# Nanobody replacements against a Crocinitomicaceae monooxygenase

A tryptophan is the most distinctive residue of this site on the antibiotic biosynthesis monooxygenase from Crocinitomicaceae. It lies on a helical surface that also displays a tyrosine, a leucine, small alanines and a glutamate. All structures and binding outcomes here are computed predictions, not experimental measurements.

Target sequence, possibly one domain of the protein: MSITRIVKMSFKPEHAAAFEAYFLTIKSKVAGQPGCRGVKLLKEKGETGVFFTYSQWDSEVDLNNYRHTETFGQIWPTVKNWFADKAGAWTVEEM

Starting nanobody (VHH): QVQLQESGGGLVQAGGSLRLSCAASGITFSKSYMAWYRQTPGKQRERIAIIAPGGEKLYVDSVKGRFTISRDDAKNTMYLQMNSLIPEDTAVYYCNLFMIVNSPIRGFWGRGTQVTVSS

Predicted structure:
Amino acid sequence: MSITRIVKMSFKPEHAAAFEAYFLTIKSKVAGQPGCRGVKLLKEKGETGVFFTYSQWDSEVDLNNYRHTETFGQIWPTVKNWFADKAGAWTVEEM
Amino acid sequence: QVQLQESGGGLVQAGGSLRLSCAASGITFSKSYMAWYRQTPGKQRERIAIIAPGGEKLYVDSVKGRFTISRDDAKNTMYLQMNSLIPEDTAVYYCNLFMIVNSPIRGFWGRGTQVTVSS
Repeated sequence: MSITRIVKMSFKPEHAAAFEAYFLTIKSKVAGQPGCRGVKLLKEKGETGVFFTYSQWDSEVDLNNYRHTETFGQIWPTVKNWFADKAGAWTVEEM
Repeated sequence: QVQLQESGGGLVQAGGSLRLSCAASGITFSKSYMAWYRQTPGKQRERIAIIAPGGEKLYVDSVKGRFTISRDDAKNTMYLQMNSLIPEDTAVYYCNLFMIVNSPIRGFWGRGTQVTVSS
């Protein structure tokens, strides 16, 4: 069953621009993962430092497999150091 | 020591074109993110274009279709081709370079180059 994964990230102002640029580098790497149907970056208006990633997957198994790859293992620790607040993540289904 | 030098600014009539250059030294250019910012008096510096180490680009809406960012890693130089210029493009343009290697981001700025678009 297909799923949607939403991740909310809040960055310090000095790191927000860097994250947006970093996403240019990683978008295709995530979108190319087995079972990934795509990934989008959403930026909150008003220069708040808040971003969301919105990705769709063929299954939760595919999402979990991605989270154990070298790709994820390099991305997450890198961006985690830039957070101003705790990240949030939700795995949801479309109604 | 990282050094960035902008060039190519000047006075141009509306509808005209300019090409800005940013030459970089003292850094691994091919692994760097690079951006163009602009600033008018009394306003915050605005990022208008980014180019990633792999060549992926991002523009703000106000310059999409008119401006093109590019890089020549062999010459350690980034460019901004500015077409269909309008008076609202009048600003000091700054190049910015940074690397994402560890927790702290290392970023560097040029001194800026003036672009003036007359009506």

Numbering is sequential along each chain and follows no antibody scheme. At the start, the binder's CDR1 residue Y33 rests against target A21, Y22 and T25, while its CDR2 covers E20, A21 and L24. Its CDR3 reaches target H15, A18, Y22, N81 and W82, and framework R47 forms a salt bridge with target E20.

A script chooses the replacements, which are all in the binder. Each step builds on the current lead, the best design so far, and is compared with it.

## Step 1: E56Q/R106H

Carrying E56Q/R106H, the binder is predicted to interact with the target more strongly than the starting design does. In CDR2, E56 only leans on target L24. Q56 keeps that contact and adds a hydrogen bond to the L24 backbone, which an amide can donate and a carboxylate cannot. CDR3 position 106 has no lasting contact either way, so Q56 is the likelier cause, though it is not tested alone. Both replacements enter the current lead.

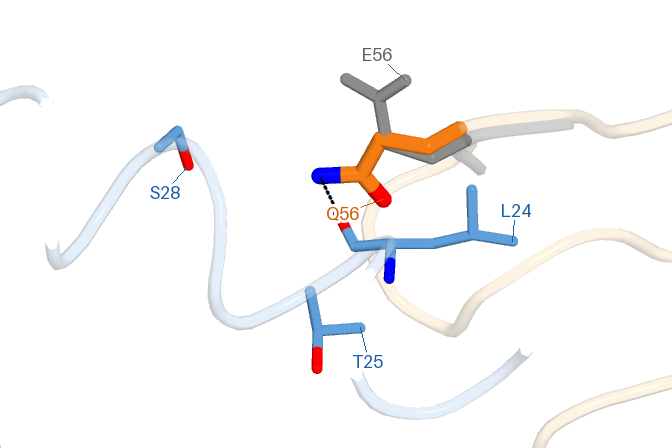
E56Q beside target L24, T25 and S28, with the old side chain gray, the new one orange and the target's residues blue. In every panel, a dashed line is a polar contact in that particular model; the discussion ignores those that don't recur across predictions.

## Step 2: Y33V/I100Y/N102L

With Y33V/I100Y/N102L, the modelled complex forms far less readily. In the lead, Y33 covers target A21, Y22 and T25 and hydrogen-bonds to T25. CDR3's I100 fits against target Y22 and W82, while N102 only grazes T78. The variant has no reliable placement, so its contacts are unknown. Valine may be too short at 33, or tyrosine too bulky at 100. The lead stays.

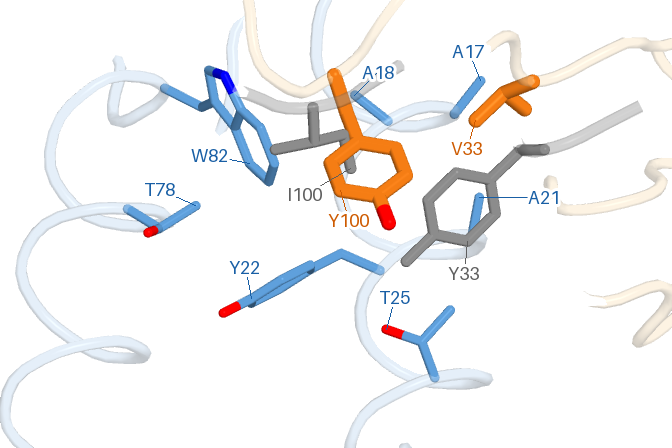
I100Y and Y33V with target A18, A21, Y22, T25, T78 and W82.

## Step 3: I100T/I105T

Set against the current lead, I100T/I105T shows far inferior predicted binding. Both CDR3 isoleucines lie against target W82, with I100 also meeting Y22 and I105 meeting A18. Threonine keeps their branched shape but is smaller and polar. No dependable binding mode emerges, suggesting that this patch needs hydrocarbon cover from at least one of the pair. The isoleucines stay.

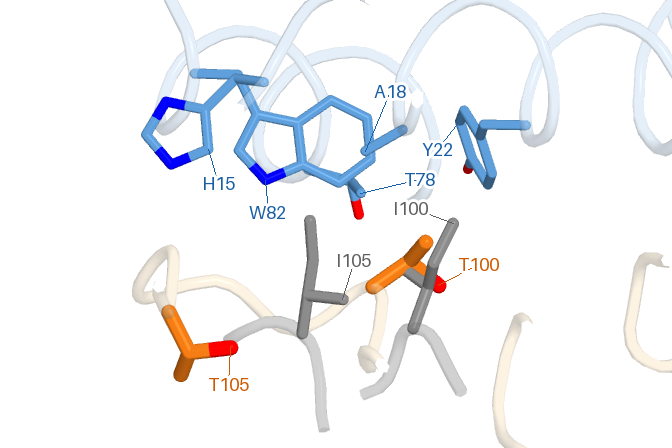
I100T and I105T with target H15, A18, Y22, T78 and W82.

## Step 4: Y33P/L58S/S103G

Carrying Y33P/L58S/S103G, the binder has a much weaker predicted interaction than the lead, and its position is uncertain. Proline removes the ring at 33, and serine shortens CDR2's L58, which lay on target E20 and L24. Glycine removes the CDR3 side chain that hydrogen-bonded to target N81. Any of these losses could matter, and none is carried forward.

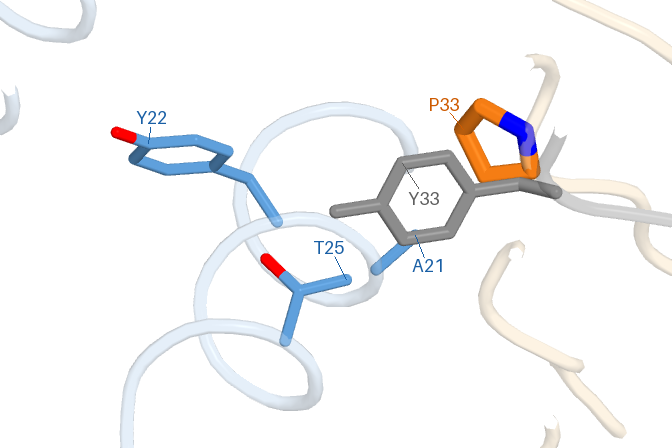
Y33P with target A21, Y22 and T25.

## Step 5: Y33R/I100T/I105K

Upon Y33R/I100T/I105K, the complex is predicted to form much less readily. Positive charges replace the side chains that met target A21 and Y22 (position 33) and A18 and W82 (position 105), and position 100 turns polar. These largely nonpolar surfaces probably offer little compensation for stripping water from a charge. No trustworthy arrangement is found, and the lead is unchanged.

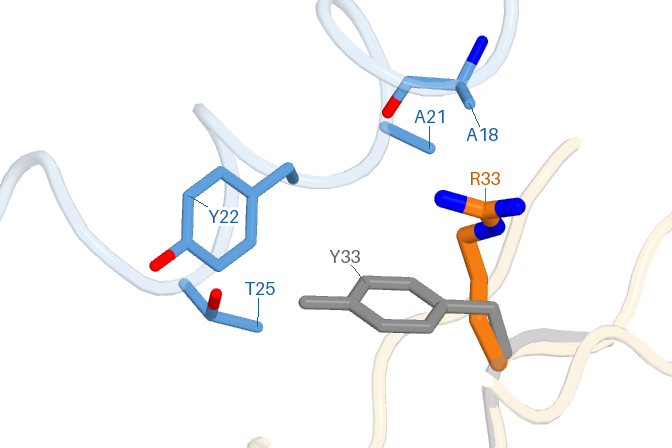
Y33R, with the variant laid onto the earlier design's pose, beside target A18, A21, Y22 and T25.

## Step 6: A52V/P53T/L58P

The A52V/P53T/L58P variant is far inferior to the lead in computed binding. All three positions belong to CDR2, where A52 sits on target L24, P53 brushes T25, and L58 spans E20 and L24. Valine may crowd L24, and removing one proline while adding another may reshape the loop. Without a credible model of the complex, these remain guesses. The variant is dropped.

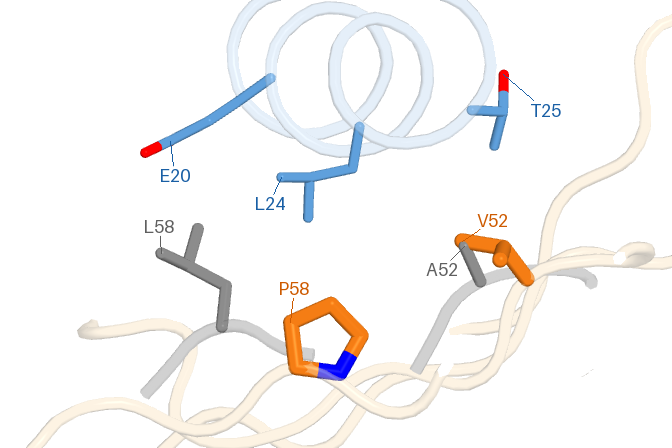
A52V and L58P with target E20, L24 and T25.

## Step 7: Y33V/S103D/I105L

With Y33V/S103D/I105L, the predicted interaction is far weaker than the lead's, and the binder finds no well-defined position. Valine again removes the ring over target A21, Y22 and T25. Aspartate brings charge to where S103 met target N81, and leucine changes the branching against A18 and W82. Y33V is a suspect shared with step 2, but is never isolated. The lead stands.

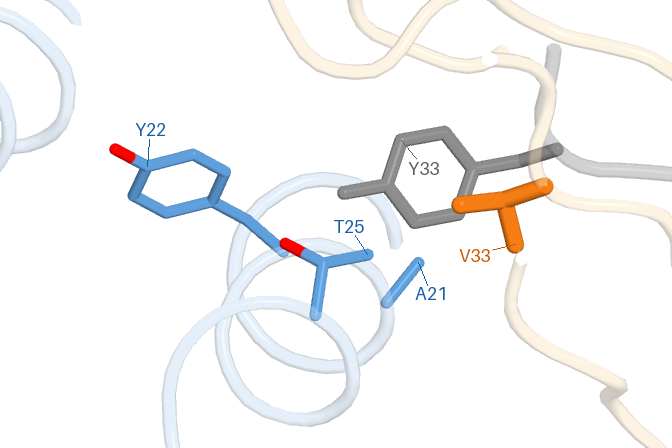
Y33V with target A21, Y22 and T25.

## Step 8: G55D/S103R/P104E

Upon G55D/S103R/P104E, the modelled complex forms far more readily. S103 touched target N81 and hydrogen-bonded to it, with a backbone hydrogen bond to W82. R103 lies along target P77 and T78, and its backbone bonds to N81 and W82. Arginine's long aliphatic stem plausibly extends the interface while its charged tip can stay in water.

Next to it, E104 skims target N81 and W82, where proline had no lasting contact, and losing proline may also let CDR3 adjust. CDR2 position 55 stays clear of the target. The gain belongs to the set, and all three join the current lead.

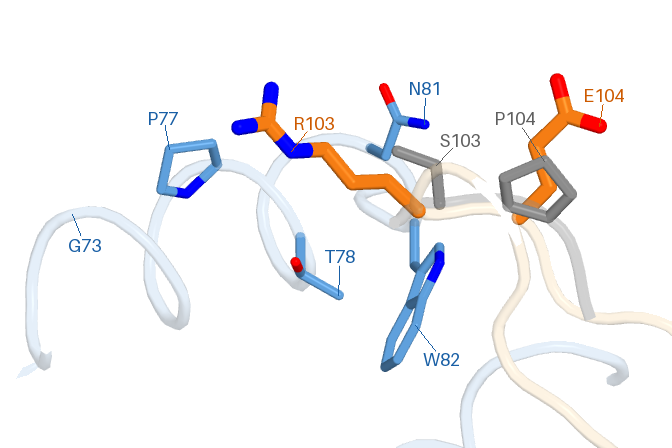
S103R and P104E with target G73, P77, T78, N81 and W82.

## Step 9: F29V/K57I

Set against the new lead, F29V/K57I is about equal in predicted binding. Neither CDR1 position 29 nor CDR2 position 57 holds a contact with the target, before or after. That probably explains why losing a ring and a charge matters so little. Neither replacement is kept.

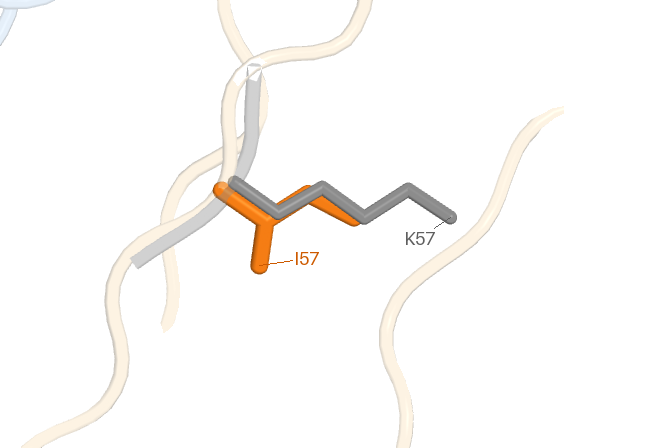
K57I, with no target residue close enough to be drawn.

## Step 10: K57I/L58K/V101I

Carrying K57I/L58K/V101I, the binder roughly matches the lead's predicted interaction. L58 now rests only on target E20, whereas K58 forms a salt bridge with E20 and lays its stem on L24. Position 57 and CDR3 position 101 remain off the interface. The new bridge brings no evident gain, perhaps because exposed ion pairs compete with water and binder R47 already pairs with E20. The lead stays.

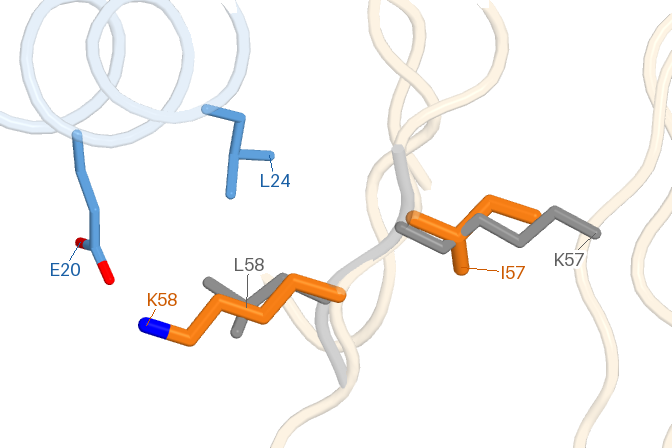
L58K and K57I with target E20 and L24.

## Step 11: I50Y/E104V/I105P

With I50Y/E104V/I105P, the complex is expected to form much less readily. CDR2's I50 sits on target A21, where tyrosine may not fit. In CDR3, valine replaces the lightly touching E104, and proline restricts the backbone where I105 met target H15, A18 and W82. The binder cannot be placed with confidence, so the cause is unresolved. Nothing is carried forward.

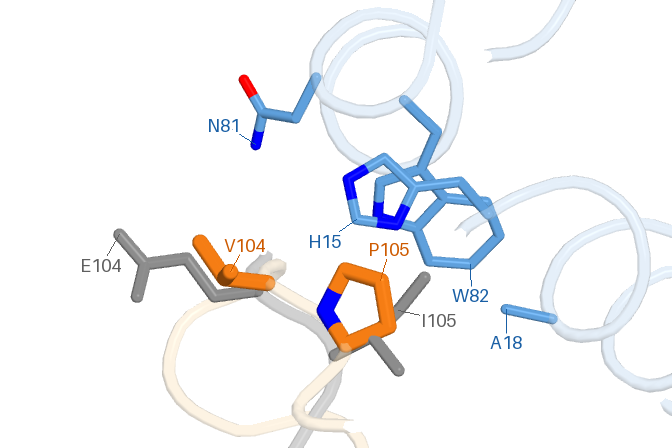
I105P and E104V with target H15, A18, N81 and W82.

## Step 12: Q56E/R103S/E104P

The Q56E/R103S/E104P variant is far inferior to the lead in predicted binding. These replacements restore three starting residues. E56 loses the bond to the target L24 backbone and only grazes that residue. S103 returns to target N81 and W82 but leaves P77 and T78 uncovered, and P104 has no lasting contact. D55 and H106 are still present, so they cannot sustain the gains by themselves. The lead keeps Q56, R103 and E104.

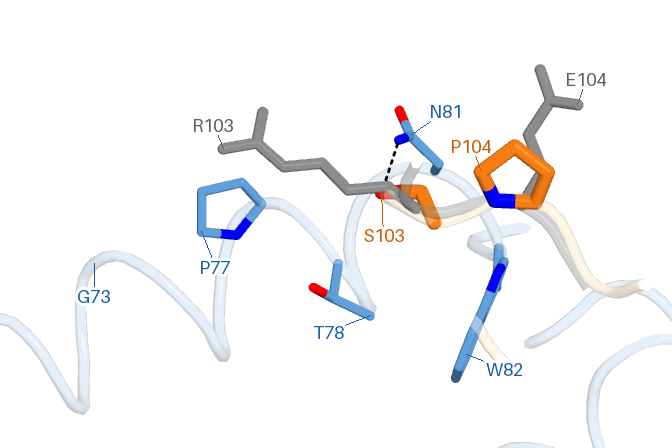
R103S and E104P with target G73, P77, T78, N81 and W82.

## Step 13: Y33F/I105E

Carrying Y33F/I105E, the binder has a far weaker computed interaction than the lead. F33 still covers target A21, Y22 and T25 but loses the hydrogen bond to T25. E105 keeps isoleucine's neighbours, target H15, A18 and W82, and adds a hydrogen bond to H15. Elsewhere, binder I100 gains contact with target T78, and R103 loses its backbone bond to W82. Pressing a carboxylate against an alanine and a tryptophan may cost more than the new bond repays, though Y33F could contribute. The variant is dropped.

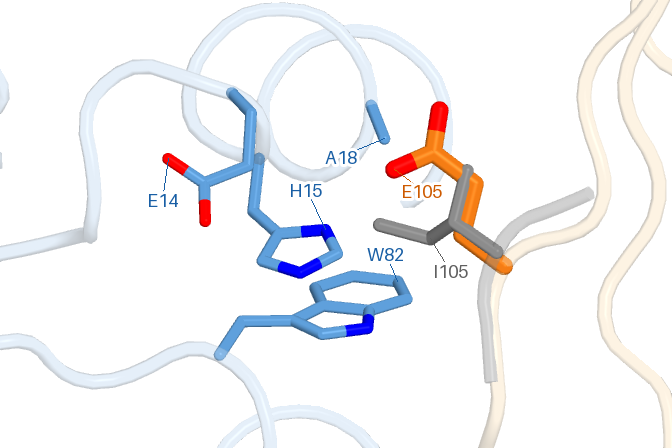
I105E with target E14, H15, A18 and W82.

## Step 14: K57I/G107S

Upon K57I/G107S, the modelled complex forms about as readily as the lead's. Position 57 in CDR2 and position 107 in CDR3 make no persistent target contact in either design, consistent with the lack of effect. The lead is unchanged.

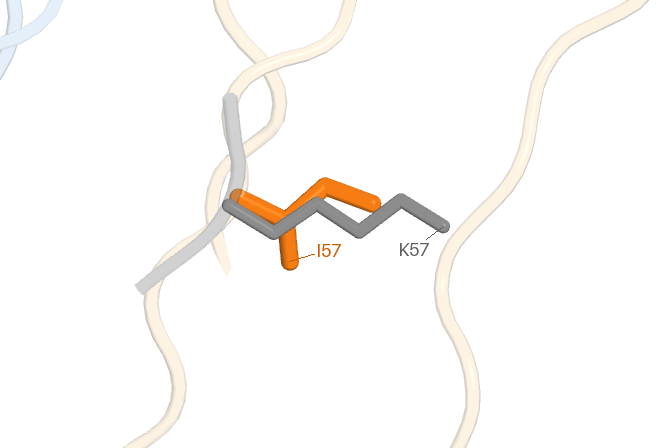
K57I, with no target residue near enough to appear.

## Step 15: A52I/I100P/I105T

Set against the lead, A52I/I100P/I105T is far inferior in predicted binding and yields no convincing complex. Isoleucine adds bulk where A52 met target L24. Proline and threonine replace the two isoleucines on target W82. As in step 3, loss of that nonpolar cover is a plausible cause, here possibly compounded by crowding. The lead stands.

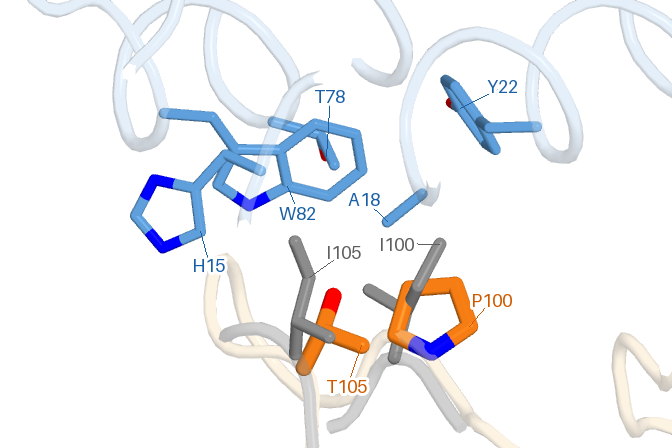
I105T and I100P, with the variant laid onto the earlier design's pose, beside target H15, A18, Y22, T78 and W82.

## Step 16: Y33F/L58K/V101I

With Y33F/L58K/V101I, the predicted interaction about matches the lead's. F33 keeps the ring on target A21, Y22 and T25 without the hydrogen bond. K58 again pairs with target E20 and touches L24, while I101 makes no lasting contact. L58K/V101I was also part of the neutral step 10, so the hydroxyl of Y33 appears dispensable. This points to I105E as the main liability in step 13. The lead stays.

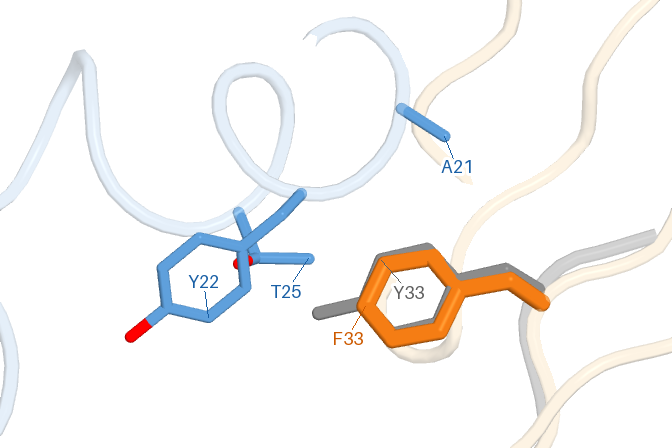
Y33F with target A21, Y22 and T25.

## Step 17: Y33L/P53L/R103N

Upon Y33L/P53L/R103N, the complex is predicted to form far less readily, and its geometry is uncertain. Leucine keeps position 33 nonpolar but lacks the flat ring. P53L alters a CDR2 residue that brushed target T25, and asparagine probably cannot match arginine's reach along target P77 and T78. Their effects cannot be separated, and none is kept.

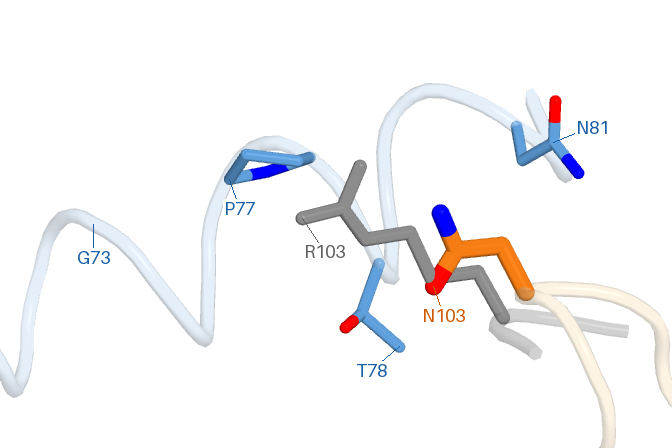
R103N with target G73, P77, T78 and N81.

## The best design

The lead from step 8 is the best overall, carrying G55D/E56Q/S103R/P104E/R106H. Its predicted binding is far better than the starting design's, and confidence in its modelled interface is moderate.

Final sequence: QVQLQESGGGLVQAGGSLRLSCAASGITFSKSYMAWYRQTPGKQRERIAIIAPGDQKLYVDSVKGRFTISRDDAKNTMYLQMNSLIPEDTAVYYCNLFMIVNREIHGFWGRGTQVTVSS

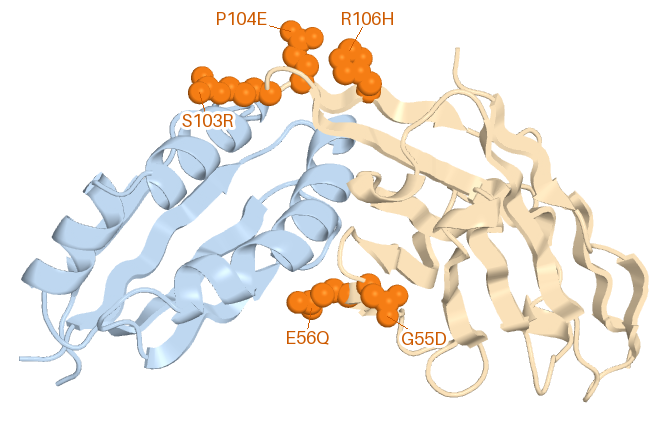
The whole final complex, with the target pale blue, the binder pale orange and the side chains that differ from the start as orange spheres.

## What the target wants

The predictions favor a nonpolar core, with binder I100 and I105 against target W82 and an aromatic ring at binder position 33 over target A21, Y22 and T25. Tyrosine or phenylalanine appears to serve there. Binder F98 and I50 cover the target's A18 and A21, small A52 meets L24, and R47 pairs with E20, although F98 and R47 are never varied.

At the edges, the predictions favor glutamine at binder position 56, bonding to the target L24 backbone, and arginine at 103, lying along target P77 and T78, with E104 beside it. These preferences come from grouped replacements. Position 58 accepts leucine or lysine, and the changes tried at 29, 57, 101 and 107 make little difference.

The predictions argue against losing the ring at 33, placing polar or charged side chains at 100 and 105, adding bulk at 50 or 52, and introducing proline at contact positions. These warnings also rest on combined replacements. The best-supported specific one is to keep a negative charge away from position 105, even when it offers a new hydrogen bond.